The target is a VapC family toxin of a type II toxin-antitoxin system, from an unclassified Mycetocola.

Target sequence: MTDALLDTNVFITAPSRILGRIDHYRASTIVRSELEHGCRLMLQDNGRAEEASIRLAMLTLLDQLSRFWVNFDTDAAIEFGKFAGLDTTRLRAKDALIAAHSLSLSLPLITADKRFSIYPRLKVLNPDSGA

Starting minibinder: EEEEEEEEEEEELEKEIFLELLKKWQLVEDLNNARKKGDKEKIKKLLEEVKELKKNIEDLVEEYLEFVRRR

A model of the two together, with the target as the first chain:
Amino acid sequence: MTDALLDTNVFITAPSRILGRIDHYRASTIVRSELEHGCRLMLQDNGRAEEASIRLAMLTLLDQLSRFWVNFDTDAAIEFGKFAGLDTTRLRAKDALIAAHSLSLSLPLITADKRFSIYPRLKVLNPDSGA
Amino acid sequence: EEEEEEEEEEEELEKEIFLELLKKWQLVEDLNNARKKGDKEKIKKLLEEVKELKKNIEDLVEEYLEFVRRR
Repeated sequence: MTDALLDTNVFITAPSRILGRIDHYRASTIVRSELEHGCRLMLQDNGRAEEASIRLAMLTLLDQLSRFWVNFDTDAAIEFGKFAGLDTTRLRAKDALIAAHSLSLSLPLITADKRFSIYPRLKVLNPDSGA
Repeated sequence: EEEEEEEEEEEELEKEIFLELLKKWQLVEDLNNARKKGDKEKIKKLLEEVKELKKNIEDLVEEYLEFVRRR
């Protein structure tokens, strides 16, 4: 069984045919917060408000799936604390939370963002590798 | 054994729904870009694809919710 945790950028760039080899997809509620926030910013852009509304509705459908969203919990917070001493100046704060969540669940993280390579012990599945 | 098979069916439906939603998420971005460029032929193609995805997603979600209600 190949289960994996999704990074936010998968929603923008990952081909669904490559992702079809994973048995179960899950995503952190940190990702849920990023997607909601981004859609809300899009609503303020006259050229993208319709796109944003469609995407918000799609998030509501994902919310109905009983196993898709995983709450960022105490175990994930402890894993985040173990990153003390890493140089994160080039990283988004939410990336570290998502990496810690992946580690706490013992799931690989699906992302094309190579900056995740700095996190020790993190297993990354790159959807762009095509292989 | 029947409970394990039901969990596998539920999880498979969740996967199918996610993959179709992912396609739609990306296709809506493509549609927005085609509209900004005024590419009328691409807009027409993309609208047809969105219509097919909408129907597929609606069918999968209905099946999923019916399955969950049985549980």

All structures and changes in binding described here come from computation, not from experiment.

## Round 1: Glu11Ile + Leu65Phe

Binder Glu11 hydrogen-bonds to target His24 and forms a salt bridge with Arg67, while Leu65, on the binder's second helix, only grazes target Gln64. Replacing both is predicted to be advantageous, and this variant becomes the current lead. Ile11 rests against target Met1, His24 and Arg67, and Phe65 against Gln64. Target Arg67 also trades its salt bridge with binder Glu14 for one with Glu7. Added nonpolar contact may explain the gain, though neither edit is tested alone.

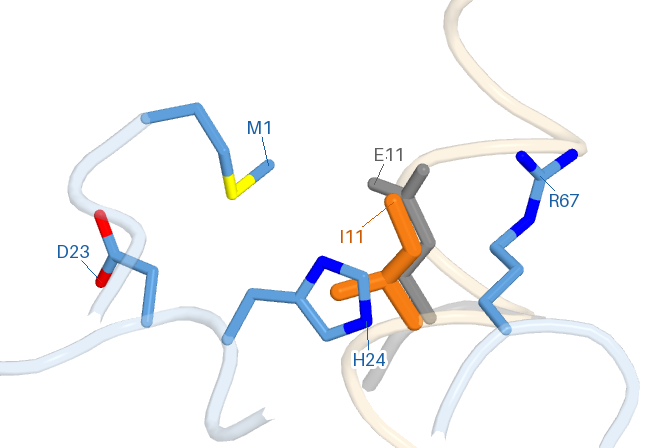
Glu11Ile, with the old side chain in gray, the new one in orange, and target Met1, Asp23, His24 and Arg67 in blue. In every panel, a dashed line is a polar contact in that particular model; the discussion ignores those that don't recur across predictions.

## Round 2: Leu21Gln + Trp25Leu

Binder Leu21 lies on target Met58, Leu61 and Leu62. Binder Trp25 hydrogen-bonds to the backbone of target Phe11 and touches a broad patch including Leu35, Arg55 and Met58. The pair is predicted to be tolerated, leaving the current lead in place. Gln21 retains Met58 and Leu61, and Leu25 only Met58. Binder Phe18 gains contact with target Met58 and Leu62, which may compensate, but the tryptophan seems less important than its many contacts suggest.

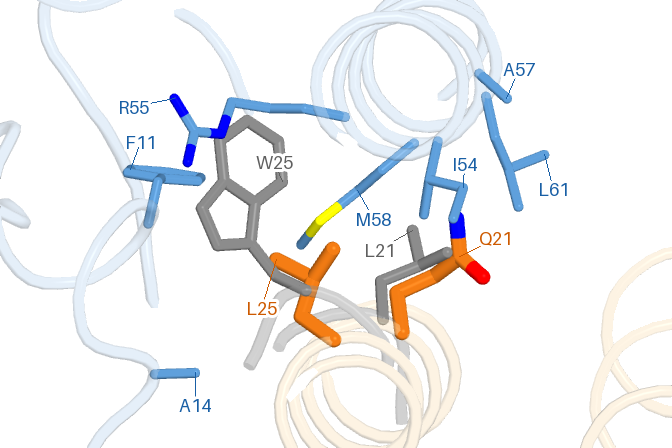
Trp25Leu and Leu21Gln beside target Phe11, Arg55, Met58 and Leu61.

## Round 3: Glu14Arg + Phe18Trp

Binder Glu14 hydrogen-bonds to the target backbone at Ser66, Arg67 and Phe68, and to the Ser66 side chain. Binder Phe18 sits among target Leu6, Phe11, Ile18, Tyr25 and Phe68. These edits are predicted to destabilize the complex greatly, and the variant cannot be placed reliably on the target. Arginine cannot accept hydrogen bonds from backbone amides as a carboxylate does, and tryptophan may be too large for the hydrophobic pocket.

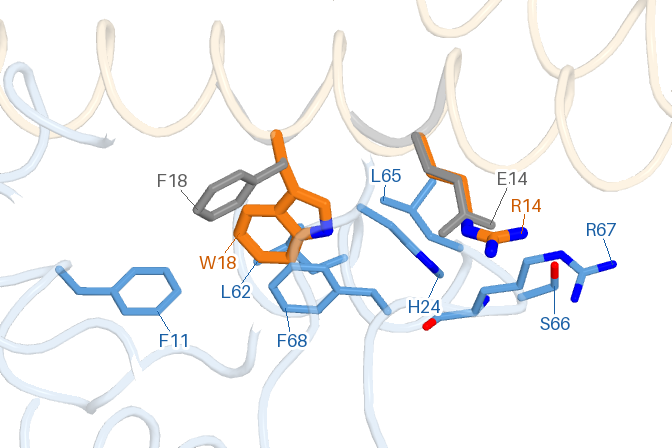
Phe18Trp and Glu14Arg laid onto the current lead's pose, near target Phe11, Ser66, Arg67 and Phe68.

## Round 4: Glu14Phe + Phe18Leu

Here the loop-binding Glu14 turns aromatic, and the pocket-filling Phe18 aliphatic. The combination is predicted to be severely damaging. Phe14 touches target Leu65 and Phe68 but makes no hydrogen bonds, while Leu18 keeps target Leu6, Tyr25 and Phe68 and loses Phe11 and Ile18. Both the lost polar bonds and an emptier pocket could contribute.

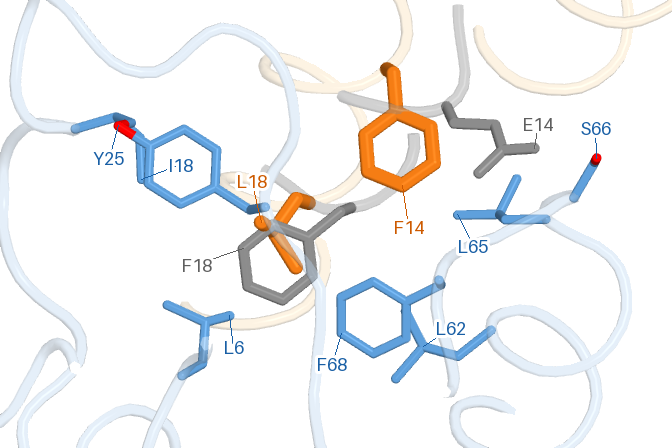
Phe18Leu and Glu14Phe among target Leu6, Tyr25, Leu65 and Phe68.

## Round 5: Leu21Trp + Leu22Thr

Binder Leu21 covers the target helix around Met58, and its neighbor Leu22 meets target Val10, Phe11 and Ile18. Exchanging both leucines is predicted to destabilize the complex strongly. Trp21 reaches target Phe11 and Leu59 and hydrogen-bonds to the Met58 backbone, but Thr22 merely brushes Ala14. Binder Trp25 also loses its hold on Phe11, so the new ring may win its contacts at a neighbor's expense.

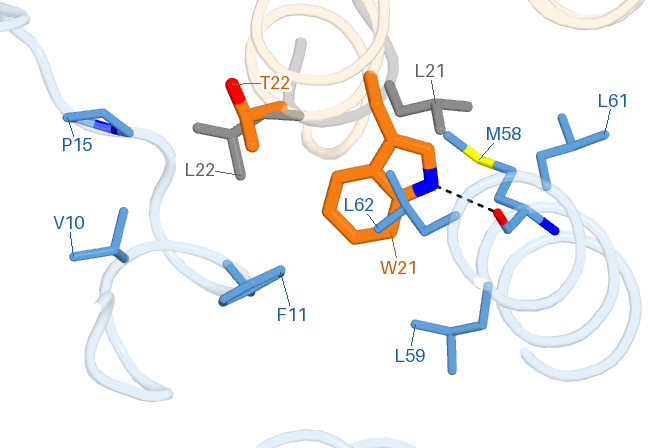
Leu21Trp and Leu22Thr with target Val10, Phe11, Met58 and Leu62.

## Round 6: Phe18Tyr + Lys24Arg + Glu29Ile

Besides Phe18 in its pocket, this round alters binder Lys24, which leans on target Met58, and Glu29, which pairs with target Arg55 but lies near the like-charged Glu51. The set is predicted to be damaging. Tyr18 stays in the pocket, whereas Arg24 and Ile29 scarcely reach the target. Burying a hydroxyl group or losing the salt bridge could account for the cost.

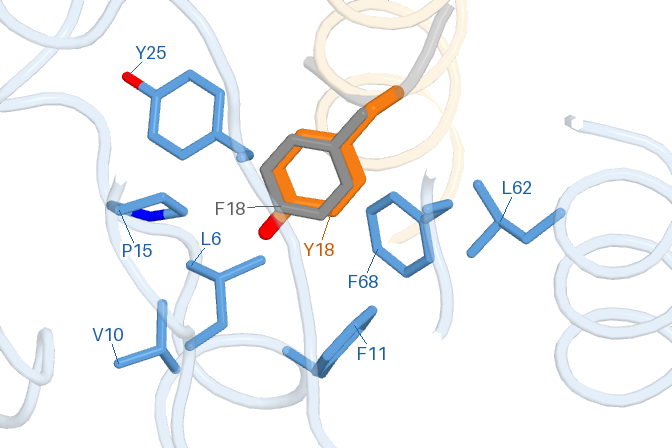
Phe18Tyr surrounded by target Leu6, Phe11, Tyr25, Leu62 and Phe68.

## Round 7: Trp25Leu + Gln26Arg + Val28Tyr

Binder Trp25 spans the target patch around Phe11 and Met58, Gln26 makes only glancing contacts, and Val28 touches target Glu51 and Ile54. Together the edits are predicted to stabilize the complex, and all three enter the current lead. Arg26 lies along target Ala14 and Ser16 and hydrogen-bonds to the Pro15 backbone, while Tyr28 rests on Ile54 and Leu25 on Met58. Binder Glu29 also no longer sits close to target Glu51. Because Trp25Leu brings no gain alongside Leu21Gln in round 2, the other two edits are the likelier contributors, although neither is isolated.

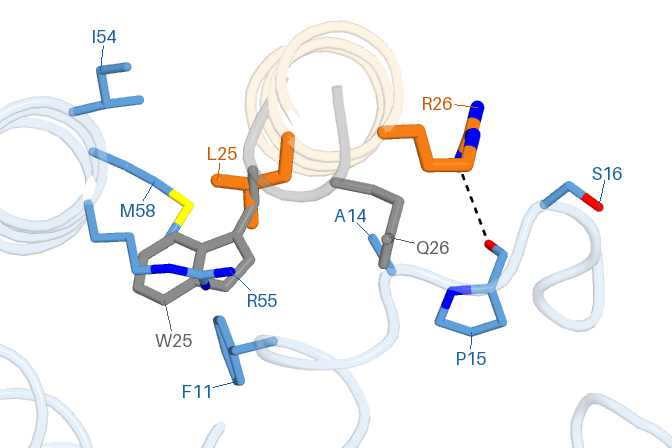
Trp25Leu and Gln26Arg near target Ala14, Pro15, Ser16 and Met58.

## Round 8: Glu14Tyr + Leu21Trp + Tyr28Trp

Larger rings replace binder Glu14 at the target's Ser66 loop, Leu21 beside target Met58, and Tyr28 on target Ile54. The result is predicted to be highly damaging. No dependable binding geometry emerges, so contacts cannot explain it, but the edits repeat two suspected liabilities: removing the carboxylate at position 14 and enlarging position 21.

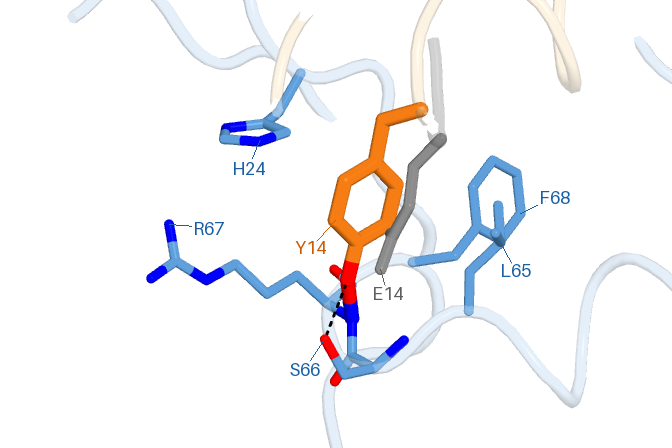
Glu14Tyr with target His24, Leu65, Ser66, Arg67 and Phe68.

## Round 9: Glu10Lys + Phe18Leu + Leu25Asp

Binder Glu10 hydrogen-bonds to target Ser66 and pairs with Arg67, Phe18 fills the pocket, and Leu25 touches target Met58. Changing all three is predicted to destabilize the complex severely, and the binder's placement is again uncertain. Lysine would plausibly repel Arg67, leucine would underfill the pocket, and aspartate would set a charge against a nonpolar surface.

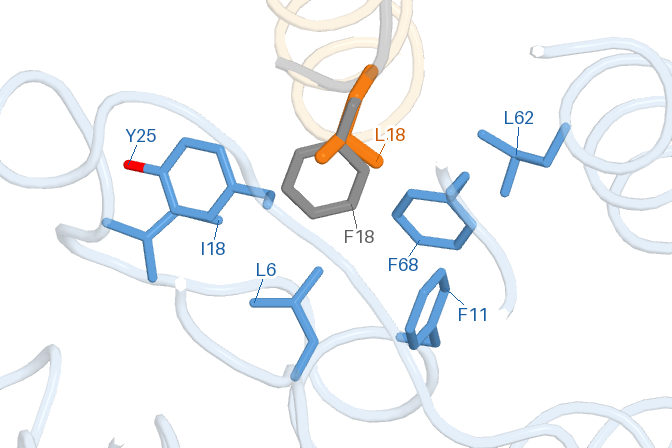
Phe18Leu amid target Leu6, Phe11, Tyr25 and Phe68.

## Round 10: Lys15Arg + Leu21Gln

Binder Lys15 hydrogen-bonds to the backbone of target Ile22 and lies against Asp23 and Tyr25, while Leu21 contacts target Met58, Leu61 and Leu62. These edits are predicted to be tolerated, with no gain, and are not carried forward. Arg15 reproduces the lysine's contacts, as suits another long, positive hydrogen-bond donor. Gln21 again gives up only Leu62, suggesting that this position accepts some polarity.

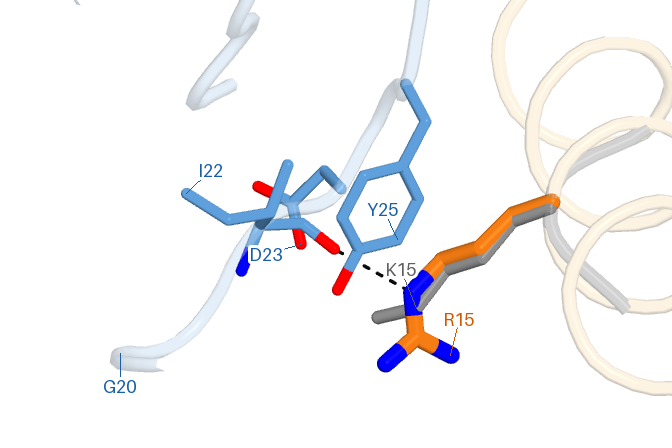
Lys15Arg next to target Gly20, Ile22, Asp23 and Tyr25.

## Round 11: Glu14Asp + Phe18Ile + Tyr28Ala

Three binder side chains shrink: Glu14 at the target's Ser66 loop, Phe18 in the pocket and Tyr28 on target Ile54. This trimming is predicted to be very damaging. Asp14 makes none of the loop hydrogen bonds, the new isoleucine loses target Leu6 and Phe11, and Ala28 has no lasting contact. Aspartate keeps the charge but is one methylene shorter, so reach probably matters at position 14.

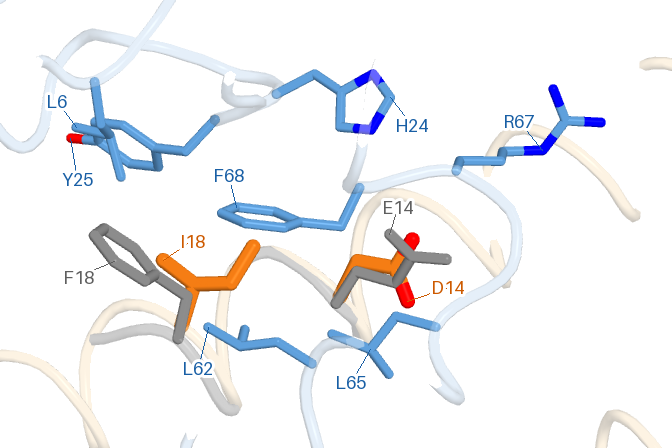
Phe18Ile and Glu14Asp facing target Leu6, Tyr25, Leu65, Arg67 and Phe68.

## Round 12: Glu14Leu + Phe18Tyr

In the current lead, Glu14 grips the target backbone from Ser66 to Phe68, and Phe18 touches target Leu6, Phe11, Tyr25 and Phe68. Their replacement is predicted to destabilize the complex greatly. The binder shifts, bringing Leu14 to target Gln64 and Tyr18 to target Leu19, Met58, Leu61 and Leu62. Since Tyr18 stays in the pocket in round 6, where Glu14 is present, the glutamate may help hold the helix in register.

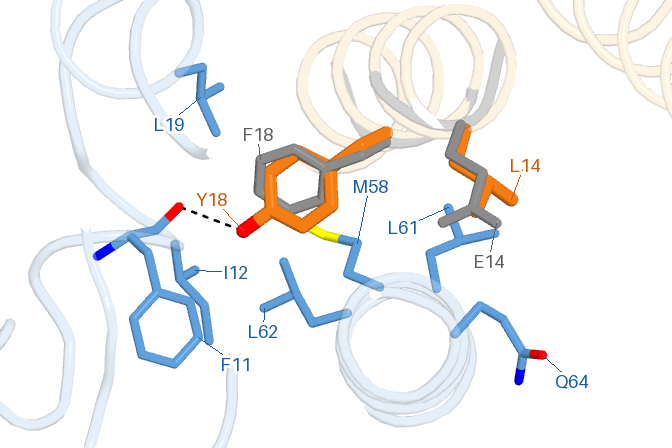
Phe18Tyr and Glu14Leu, with the old binder laid onto the new pose, near target Leu19, Met58, Leu61 and Gln64.

## Round 13: Glu7Met + Glu8Leu

Binder Glu7 forms a salt bridge with target Arg67, and Glu8 touches target Met1. Making both nonpolar is predicted to leave stability essentially unchanged, so the current lead stands. Met7 still lies against Arg67, and Leu8 against Met1. The salt bridge appears dispensable, perhaps because binder Glu10 already offers Arg67 a countercharge.

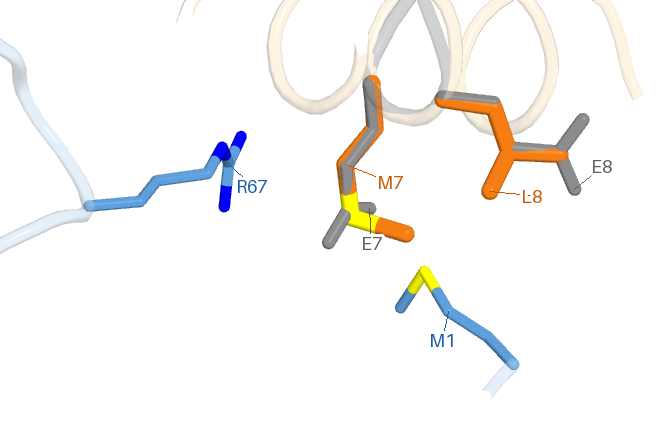
Glu7Met and Glu8Leu alongside target Met1 and Arg67.

## Round 14: Glu14Trp + Phe18Val

This round enlarges binder Glu14, the partner of the target's Ser66 loop, and shortens Phe18 in the adjoining pocket. The exchange is predicted to be severely damaging. Trp14 touches target His24, Leu65, Arg67 and Phe68 and hydrogen-bonds to the Tyr25 backbone, while Val18 reaches only Tyr25 and Phe68. The indole's contacts apparently cannot make up for the missing loop bonds and the underfilled pocket.

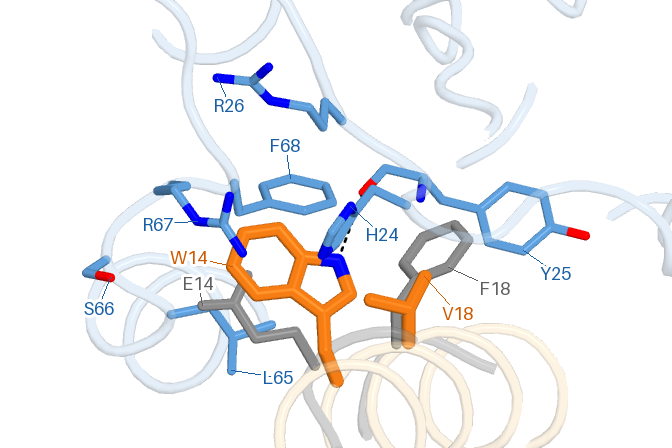
Glu14Trp and Phe18Val with target His24, Tyr25, Leu65, Arg67 and Phe68.

## Round 15: Glu7Tyr + Glu10Val + Leu19Tyr

Binder Glu7 and Glu10 both pair with target Arg67, Glu10 also bonds to Ser66, and binder Leu19 rests on target Tyr25. The three edits are predicted to destabilize the complex. Tyr7 stays against Arg67 and Tyr19 adds a hydrogen bond to Tyr25, but Val10 hardly meets Ser66, and binder Glu14 loses its bond to the target's Phe68 backbone. Set beside round 13, this suggests that one salt bridge to Arg67 can be spared more easily than both.

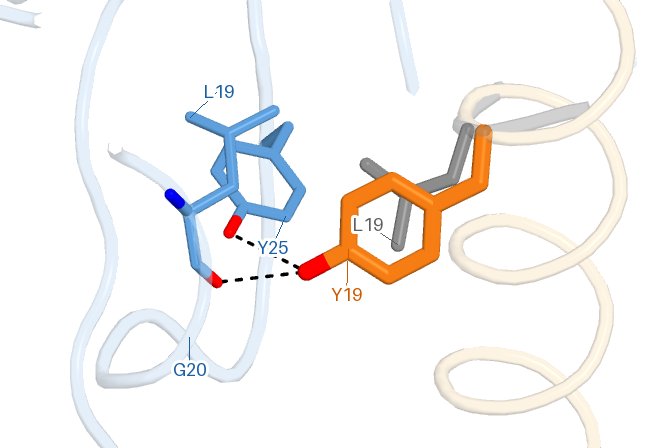
Leu19Tyr on the binder, opposite target Leu19, Gly20 and Tyr25.

## Round 16: Glu8Leu + Leu21Tyr + Tyr28Gly

Binder Glu8 contacts target Met1, while Leu21 and Tyr28 lie along the target helix bearing Ile54, Met58, Leu61 and Leu62. This combination is predicted to be highly damaging. Leu8 only skims Met1, Tyr21 keeps just Met58, and Gly28 loses Ile54. As Glu8Leu is tolerated in round 13, the likelier causes are a poorly fitting ring at position 21 and glycine's tendency to weaken helices.

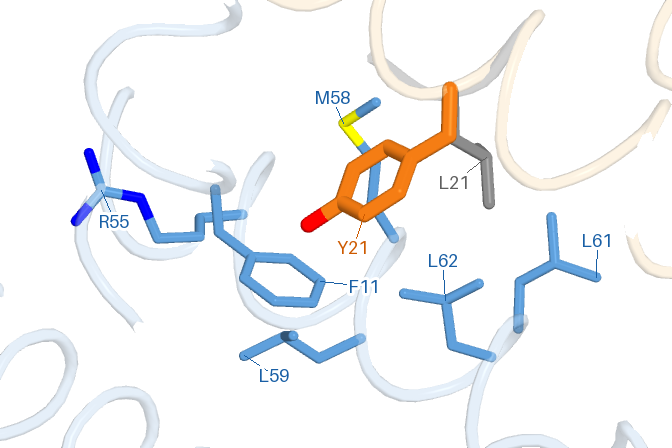
Leu21Tyr near target Phe11, Met58, Leu61 and Leu62.

## What the predictions favor

The best design is the lead from round 7, carrying Glu11Ile + Trp25Leu + Gln26Arg + Val28Tyr + Leu65Phe. It is predicted to form a far more stable complex than the starting binder, with a confidently modelled interface.

Final sequence: EEEEEEEEEEIELEKEIFLELLKKLRLYEDLNNARKKGDKEKIKKLLEEVKELKKNIEDLVEEYFEFVRRR

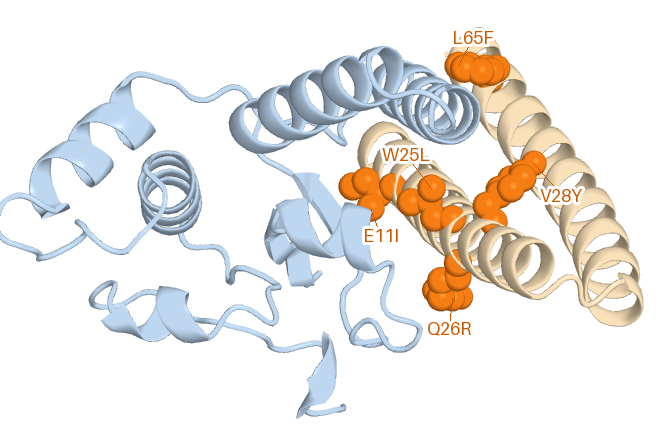
The whole final complex, with the target in pale blue, the binder in pale orange, and side chains that differ from the start as orange spheres.

The predictions favor a binder helix anchored by Glu14, whose carboxylate reaches the target backbone from Ser66 to Phe68, and by Phe18, whose ring fits among target Leu6, Phe11, Tyr25 and Phe68. Every variant that alters either fares worse, although neither is ever edited alone.

Around these anchors, the favored binder has an acid at position 10 for target Arg67, a long basic side chain at 15 for the target's Ile22 backbone, a medium-sized residue at 21 and leucine at 22. The gains come in groups at the edges: nonpolar Ile11 with Phe65, and Arg26, bonded to the target's Pro15 backbone, with Leu25 and Tyr28. Binder positions 7 and 8 are more forgiving.

The predictions argue against shortening or removing the binder's carboxylate at 14, resizing the ring at 18, placing aromatics at 21, stripping the side chain from 28, or removing both acids that pair with target Arg67.